Scientist: The surface this nanobody covers has a helical stretch lying beside a strand edge. It belongs to an antibiotic biosynthesis monooxygenase from Actinomycetota.

The target sequence is: MAKRVMIATMKANPGQRDELLAQFGDMFAVANAEAGTEVYTLVAGDDPDTVYMIEQYADQAAMDAHMGSESLAALYPKIGPFMADGGAVMGSVHQQLG

The starting binder is: EVQLLESGGGEVQPGGSLRLSCAASGFTVSTADMSWYRQAPGKQREWVSIIKYFGKIYYAESVKGRFTISRDNAKNTLYLQMSSLRAEDTAVYYCARGRLKLGGTYSESDVDYWGQGTLVTVKP

The two are predicted to dock like this:
Amino acid sequence: MAKRVMIATMKANPGQRDELLAQFGDMFAVANAEAGTEVYTLVAGDDPDTVYMIEQYADQAAMDAHMGSESLAALYPKIGPFMADGGAVMGSVHQQLG
Amino acid sequence: EVQLLESGGGEVQPGGSLRLSCAASGFTVSTADMSWYRQAPGKQREWVSIIKYFGKIYYAESVKGRFTISRDNAKNTLYLQMSSLRAEDTAVYYCARGRLKLGGTYSESDVDYWGQGTLVTVKP
């Protein structure tokens, strides 16, 4: 079963990227405890309004569990006021160092 | 399995109101881009409204000020409150889940799951 990757792009409202970044503490605590979540990396992009989340899951079931979690649903009202746009792309790990 | 089940359609007089519901299963409505589309007889299906996963709401120009999209996380349900209904609002209304695209889900190609539709008829 292939490992699954999500790369989310979040565009903050102008001048609000620091506020957006500040909302993820509880979600990181949950993700760190999730056995099927292997990578969860919050990235401040080179463009000052852009944030990425890089996520890797052990399989599709683990990704589905995270995506349907109450913790993720609780995150979105916290980040929404600071977001101008957002989206994600998905794929399977083909090759990975380590 | 993802399912979307619309209800609340029916016949209404001009100027009247209806609330459409879309019960979702197999995923969480509050973490998805959710939208309404409609298809009038003999016409192409057209976008009506979207609520993005992060909470922002957009409407087609033809329904602004008359329709309100909302969601209820506890019931995992999407709503469309329609008011000031006109004959041109007669259509089958579809609930849809969109792919998570930047600026996306205004096009049918951005939809990955459709409901079965519920008919709204505004009487002459």
């Amino acid at each position: 079963m292939a490992k699954r990757v999500m790369i989310a792009t979040m565009k903050a409202n102008p001048g609000q990227r620091d506020e957006l970044l500040a909302q993820f503490g509880d979600m990181f605590a949950v993700a760190n405890a999730e056995a099927g979540t292997e990578v969860y990396t919050l990235v401040a992009g080179d463009d000052p309004d852009t944030v990425y989340m890089i996520e890797q899951y052990a399989d599709q079931a683990a990704m589905d569990a995270h995506m349907g979690s109450e913790s993720l649903a609780a995150l979105y009202p916290k980040i929404g006021p600071f977001m101008a746009d957002g989206g994600a792309v998905m794929g399977s790990v083909h090759q990975q160092l380590g | 399995e993802v399912q979307l089940l619309e209800s609340g359609g029916g016949e209404v007089q001009p100027g009247g109101s209806l609330r459409l519901s879309c019960a979702a299963s197999g995923f969480t409505v509050s973490t998805a881009d959710m939208s309404w589309y409609r298809q009038a007889p003999g016409k192409q299906r057209e976008w009506v409204s979207i609520i993005k996963y992060f909470g922002k709401i957009y409407y087609a120009e033809s329904v602004k000020g008359r329709f309100t999209i909302s969601r209820d996380n506890a019931k995992n349900t999407l709503y469309l409150q329609m008011s000031s209904l006109r004959a041109e609002d007669t259509a089958v209304y579809y609930c849809a889940r969109g792919r998570l695209k930047l600026g996306g889900t205004y096009s049918e190609s951005d939809v990955d799951y459709w409901g079965q539709g519920t008919l709204v008829t505004v009487k002459p």

How do they meet?

Colleague: All the structures and binding outcomes here are computed rather than measured. On the helical side, the binder's T31 rests against target L72 and Y76. Its CDR2 and CDR3 loops gather around target M83 to A88, where glycines leave the backbone accessible. We compare each candidate with the template, meaning the best design so far.

Scientist: What does T31N + L102R do?

Colleague: It is predicted to bind far more weakly. In CDR1, N31 keeps threonine's hydrogen bond to the target's M67 backbone and adds one to S69, but packs against A73 instead of L72. In CDR3, R102 covers the same target residues as leucine. These contacts don't explain so large a loss.

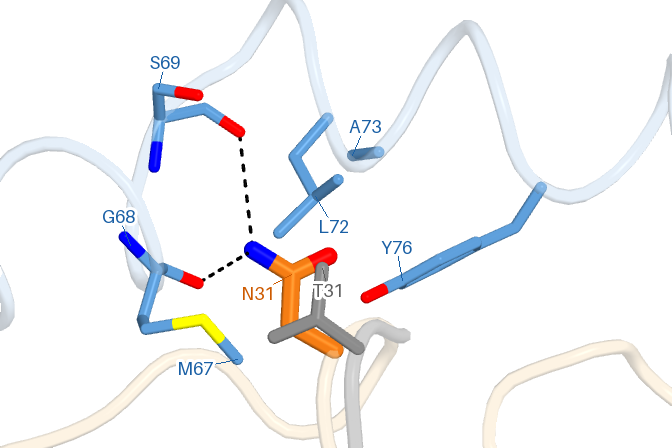
T31N near target M67, S69, L72 and Y76, with the old side chain gray, the new one orange and target residues blue. Only one of the repeated predictions is pictured each time, with dashes for its possible hydrogen bonds; the description keeps to bonds found in a majority of the models.

Scientist: And F54Y + G98N?

Colleague: That pair is expected to enhance affinity, and it becomes the template. The ring at CDR2 position 54 stays against target M83 and D85, trades A84 for G86, and gains a hydrogen bond to the G86 backbone. Tyrosine's hydroxyl plausibly suits that exposed strand. Binder position 98 has no lasting target contact either way, but could affect CDR3's shape, so neither mutation gets sole credit.

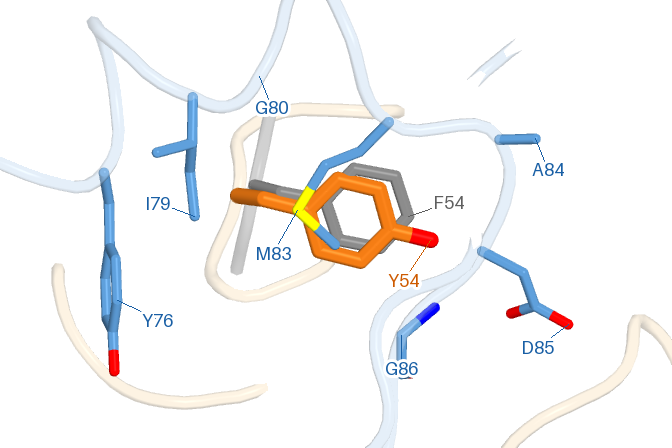
F54Y beside target M83, A84, D85 and G86.

Scientist: What about S30A, in CDR1?

Colleague: It is expected to help and is carried forward. Serine and alanine both only graze target A73 and Y76, so the contacts offer no clear reason. Perhaps shedding a hydroxyl suits this fairly nonpolar rim.

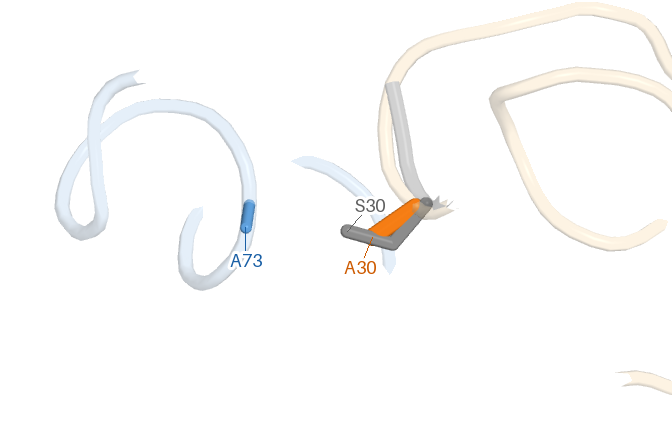
S30A next to target A73.

Scientist: How does K56F fare?

Colleague: Predicted binding is much weaker. This CDR2 lysine donates a hydrogen bond to the target's M83 backbone, which a phenyl ring cannot do. That may matter, though the candidate has no reliable placement from which to read new contacts.

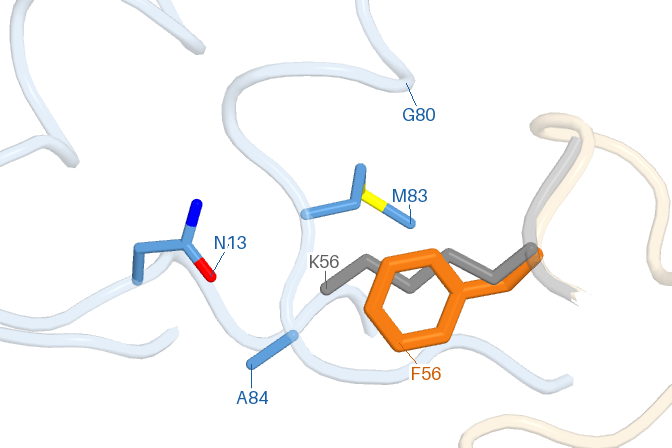
K56F laid onto the template's pose, near target G80, M83 and A84.

Scientist: What if L102R comes alone?

Colleague: It is expected to hurt. Arginine forms a salt bridge with target D85 but gives up leucine's contact with G87, while the binder's K56 shifts its hydrogen bond from target M83 to A84. I infer that a compact nonpolar fit against the strands is worth more here than a charge pair.

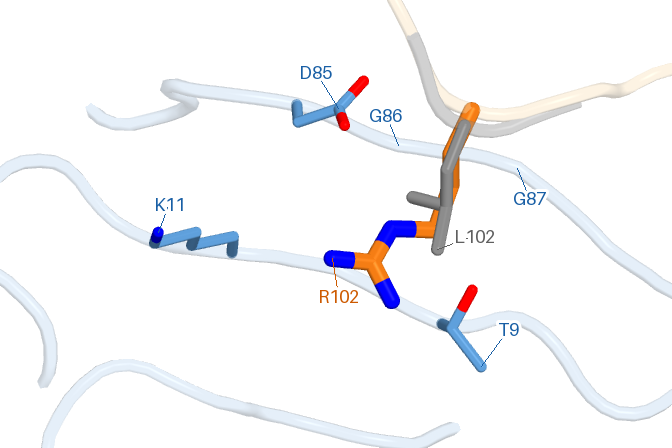
L102R among target T9, D85, G86 and G87.

Scientist: And two tyrosines, K56Y + L102Y?

Colleague: They are expected to reduce affinity greatly. The lysine that bonds to target M83 and the leucine that covers T9 and D85 to G87 both give way to bulky rings. No dependable pose emerges, and I can't divide the blame.

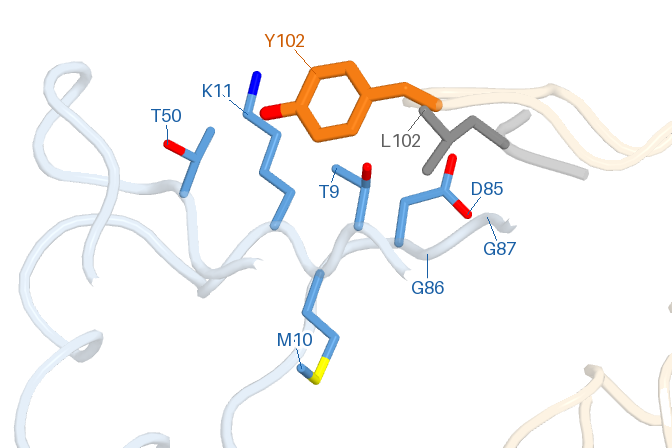
L102Y with target T9, K11 and D85 to G87.

Scientist: What happens with T28I + Y53D?

Colleague: That candidate is predicted to bind much more weakly. In CDR1, I28 touches target G68 as threonine does. In CDR2, D53 still meets target Y76 and gains a hydrogen bond to it, but loses G86. Replacing an aromatic surface with a charge that is costly to bury seems the likelier cause, although it isn't isolated.

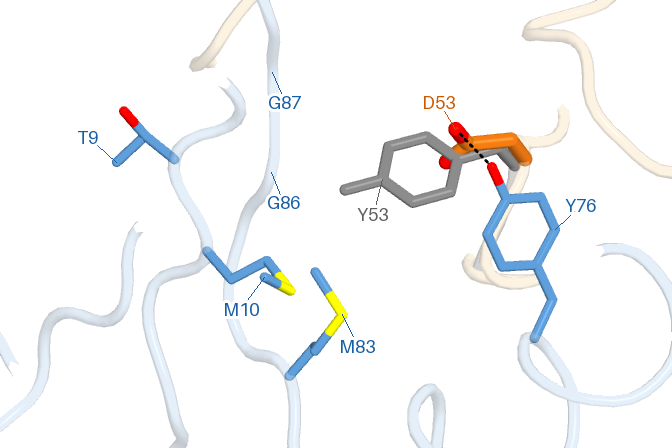
Y53D near target Y76, M83 and G86.

Scientist: How about its neighbour, with K52Y?

Colleague: Expected affinity falls sharply. The binder's K52 hydrogen-bonds to the target's G86 backbone, and with tyrosine the binding arrangement becomes uncertain. A rigid ring may be unable to reach where the flexible lysine does.

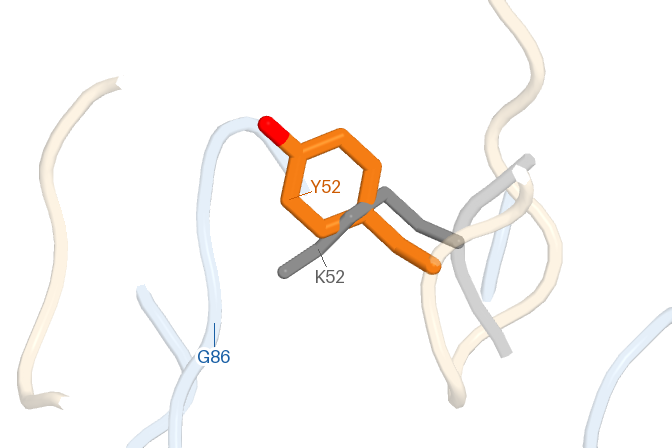
K52Y beside target G86.

Scientist: What comes of T28M + K101W?

Colleague: Together they are expected to hurt badly. M28 only brushes target M67 and G68, whereas threonine sits against G68. In CDR3, W101 stays marginal, like the lysine it replaces. Elsewhere, binder T31 loses target A73 and binder L102 loses G87, suggesting a looser fit on both sides of the site.

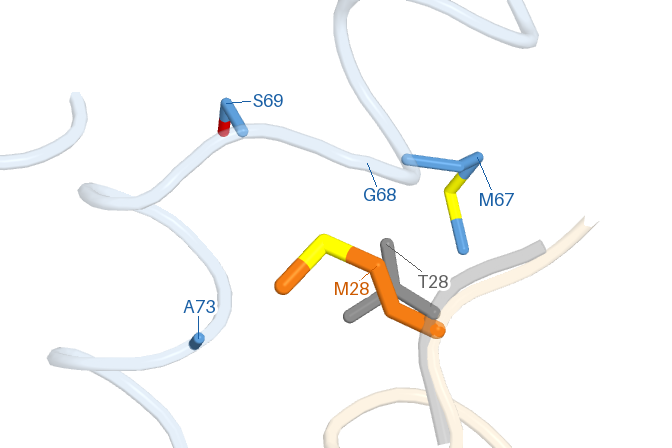
T28M near target M67, G68 and S69.

Scientist: And L100M + G103N, both in CDR3?

Colleague: Predicted affinity is essentially unchanged, so the template stays. Methionine preserves leucine's packing against target G87 and A88, and the backbone hydrogen bond with A88. N103 adds packing and another hydrogen bond to target D85, but binder L102 loses G87. The gains and the loss may cancel.

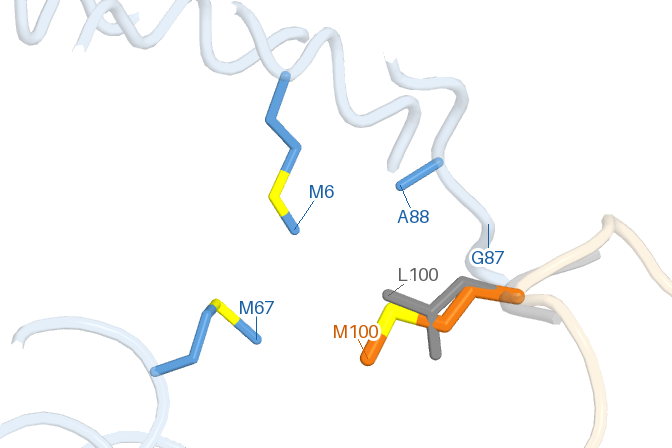
L100M among target M6, M67, G87 and A88.

Scientist: What does T31N + L102R do on the current template?

Colleague: It is expected to reduce affinity, though by less than on the starting design. N31 keeps threonine's contacts and adds hydrogen bonds to the target backbone at S69 and A73, and binder T28 gains one to G68. However, R102 loses target T9 and G87, and binder K56 loses its bond to M83. The extra hydrogen bonds apparently don't repay the losses along the strands.

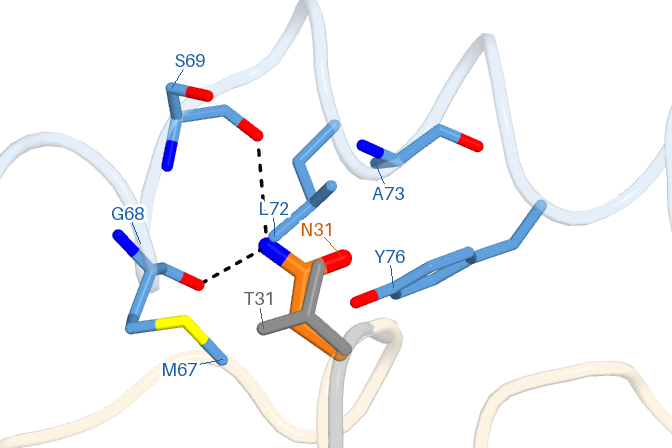
T31N with target M67, S69, L72, A73 and Y76.

Scientist: How does A30L + K101N compare?

Colleague: Weaker binding is predicted. Leucine presses against target A73 and Y76, which alanine only skims, while N101 remains peripheral. But binder T31 loses its hydrogen bond to target M67 and its packing against L72 and A73. The larger residue at 30 may displace its neighbour, though K101N could contribute.

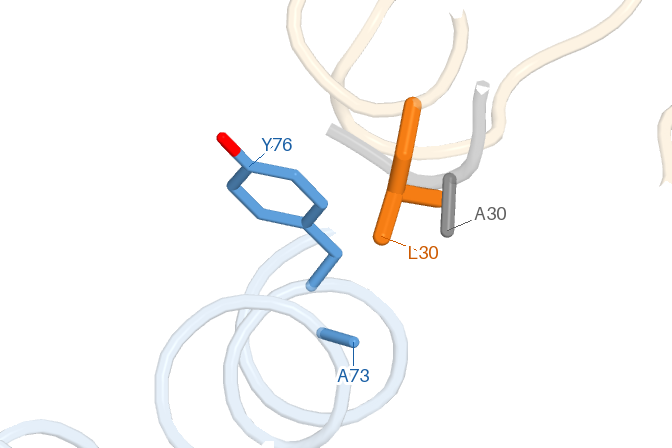
A30L beside target A73 and Y76.

Scientist: What about L100R + G104S?

Colleague: This candidate is predicted to bind more tightly and becomes the template. R100 keeps leucine's contacts with target G87 and A88, and also reaches M6 and hydrogen-bonds to Y76. Arginine's long stem and polar tip seem suited to spanning strand and helix. The gain comes even though binder Y53 loses target G86 and K56 loses its bond to M83. Position 104 makes no persistent contact before or after, but serine could still influence the loop.

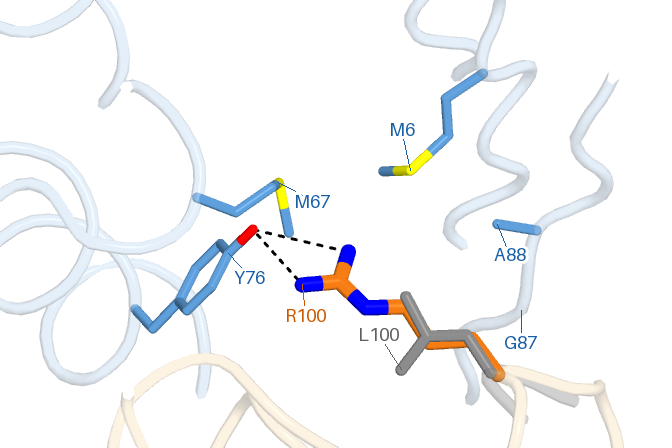
L100R among target M6, Y76, G87 and A88.

Scientist: And T28K?

Colleague: It is expected to make little difference, and T28 stays. Threonine now hardly reaches target M67 and G68, while lysine lies against G68 and S69 and forms a salt bridge with E70. At the rim, competition from water may leave such a bridge worth little.

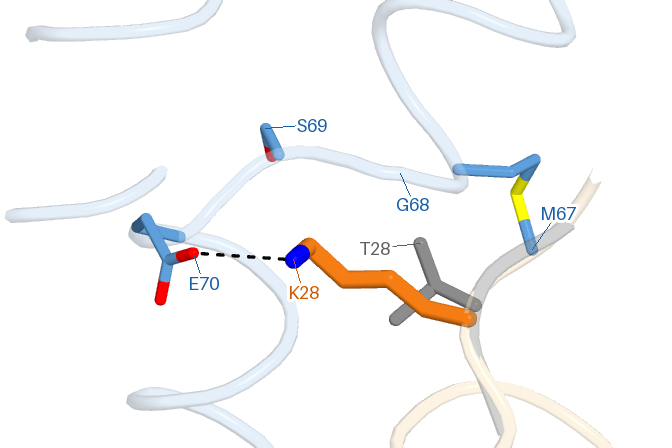
T28K near target G68, S69 and E70.

Scientist: What does G103I do?

Colleague: It is expected to reduce affinity. The backbone hydrogen bond to target D85 survives, and isoleucine adds packing there. Binder K56 also regains its bond to target M83, and R100 adds packing against Y76, so the contacts don't account for the result. A branched side chain might strain the loop.

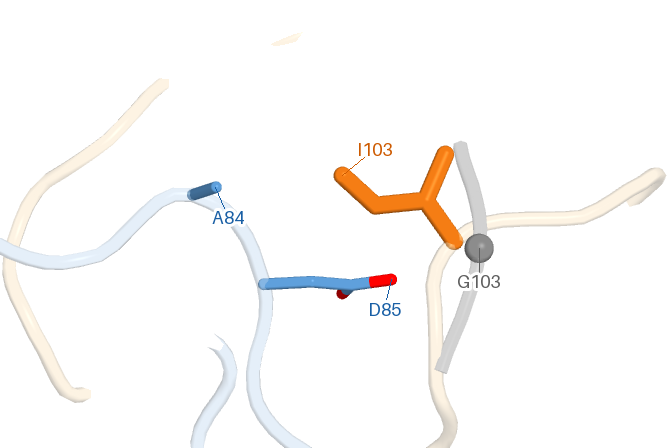
G103I beside target A84 and D85.

Scientist: Back in CDR2, how does Y54Q fare?

Colleague: A large drop in affinity is predicted. Glutamine touches target G80 and M83, but loses tyrosine's packing against D85 and G86 and its hydrogen bond to G86. Binder Y53 recovers contact with G86, apparently without compensating. A polar group seems a poor substitute for the broad ring.

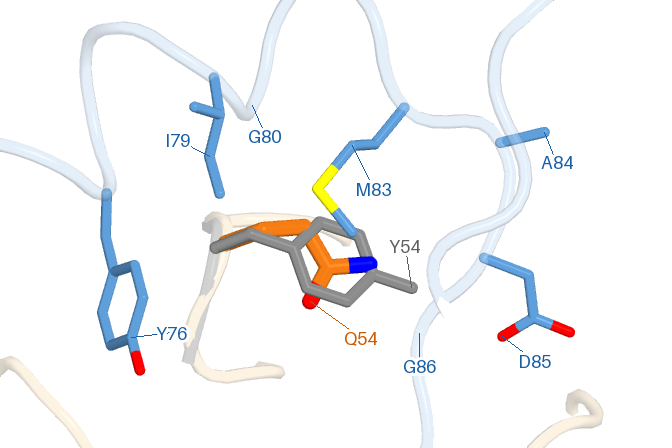
Y54Q with target G80, M83, D85 and G86.

Scientist: And Y54K + R100L?

Colleague: That pair is expected to hurt severely, and its position on the target is unresolved. It removes the ring lying over target M83, D85 and G86, along with the arginine reaching M6 and Y76. Since earlier templates accommodate L100, I suspect Y54K more.

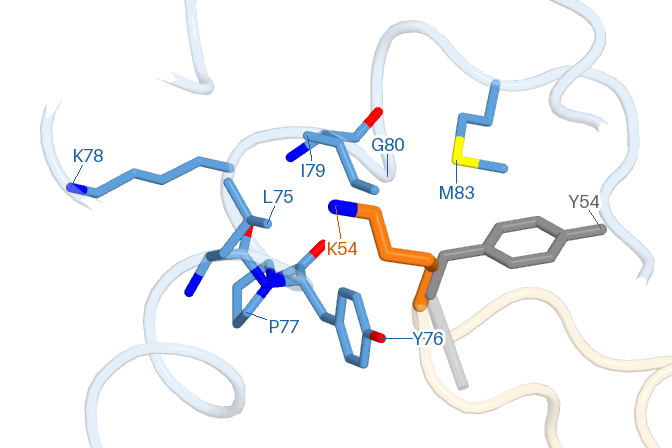
Y54K laid onto the template's pose, near target Y76, I79, G80 and M83.

Scientist: What about Y54W?

Colleague: Modelled binding is about level, so the template keeps tyrosine. Tryptophan still covers target M83, D85 and G86 and adds G80, while binder Y53 picks up M83. The hydrogen bonds to G86 from binder positions 54 and 52 both disappear. Wider aromatic packing may make up for them.

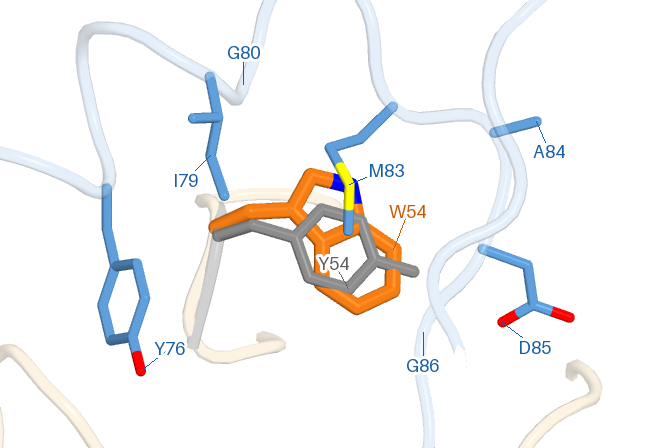
Y54W beside target G80, M83, D85 and G86.

Scientist: How does A30V + K52D turn out?

Colleague: It is predicted to bind far more weakly, with no trustworthy pose. Valine adds bulk where alanine grazes target A73 and Y76. Aspartate cannot donate lysine's hydrogen bond to target G86, and might be repelled by nearby D85. Either mutation could contribute.

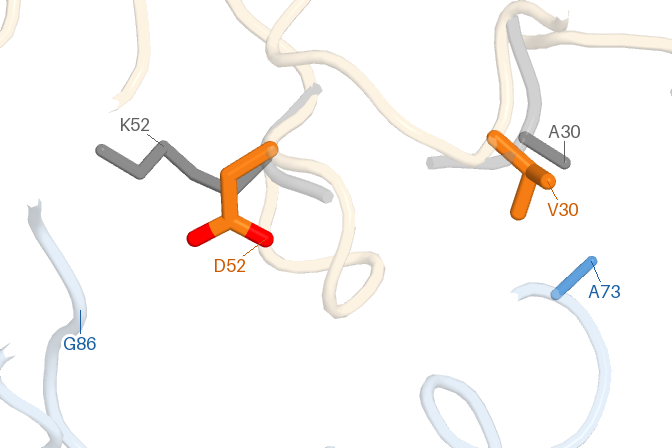
A30V + K52D laid onto the template's pose, with target A73 and G86.

Scientist: Which design ranks highest overall?

Colleague: The one carrying S30A + F54Y + G98N + L100R + G104S. It is predicted to bind far more tightly than the start, with a confidently modelled interface.

Its sequence is: EVQLLESGGGEVQPGGSLRLSCAASGFTVATADMSWYRQAPGKQREWVSIIKYYGKIYYAESVKGRFTISRDNAKNTLYLQMSSLRAEDTAVYYCARNRRKLGSTYSESDVDYWGQGTLVTVKP

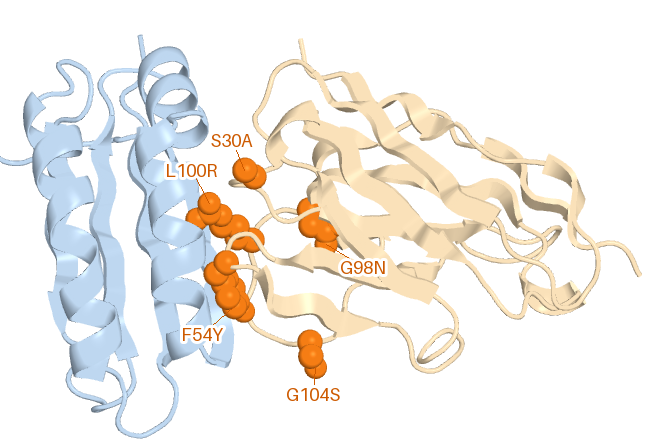
The whole final complex, with the target pale blue, the binder pale orange and side chains that differ from the start as orange spheres.

Scientist: So what does this target want from a binder?

Colleague: The predictions favor covering its strand edge and hydrogen-bonding to its backbone. In the binder's CDR2, that means lysines at 52 and 56, bonding to target G86 and A84, and tyrosine or tryptophan at 54. In CDR3, they favor arginine at 100, alongside S104, to link target A88 with M6 and Y76, leucine at 102 against T9 and the glycines, and glycine at 103 beside D85, though asparagine is tolerated there together with L100M. On the helical side, they favor a small alanine at 30, threonine at 31 bonding to target M67, and tyrosine at 53 against Y76.

They argue against swapping either CDR2 lysine for an aromatic residue, removing the ring at 54 and probably at 53, and putting arginine at 102 or isoleucine at 103. An added salt bridge or hydrogen bond does not by itself raise predicted affinity here, especially when existing packing is lost.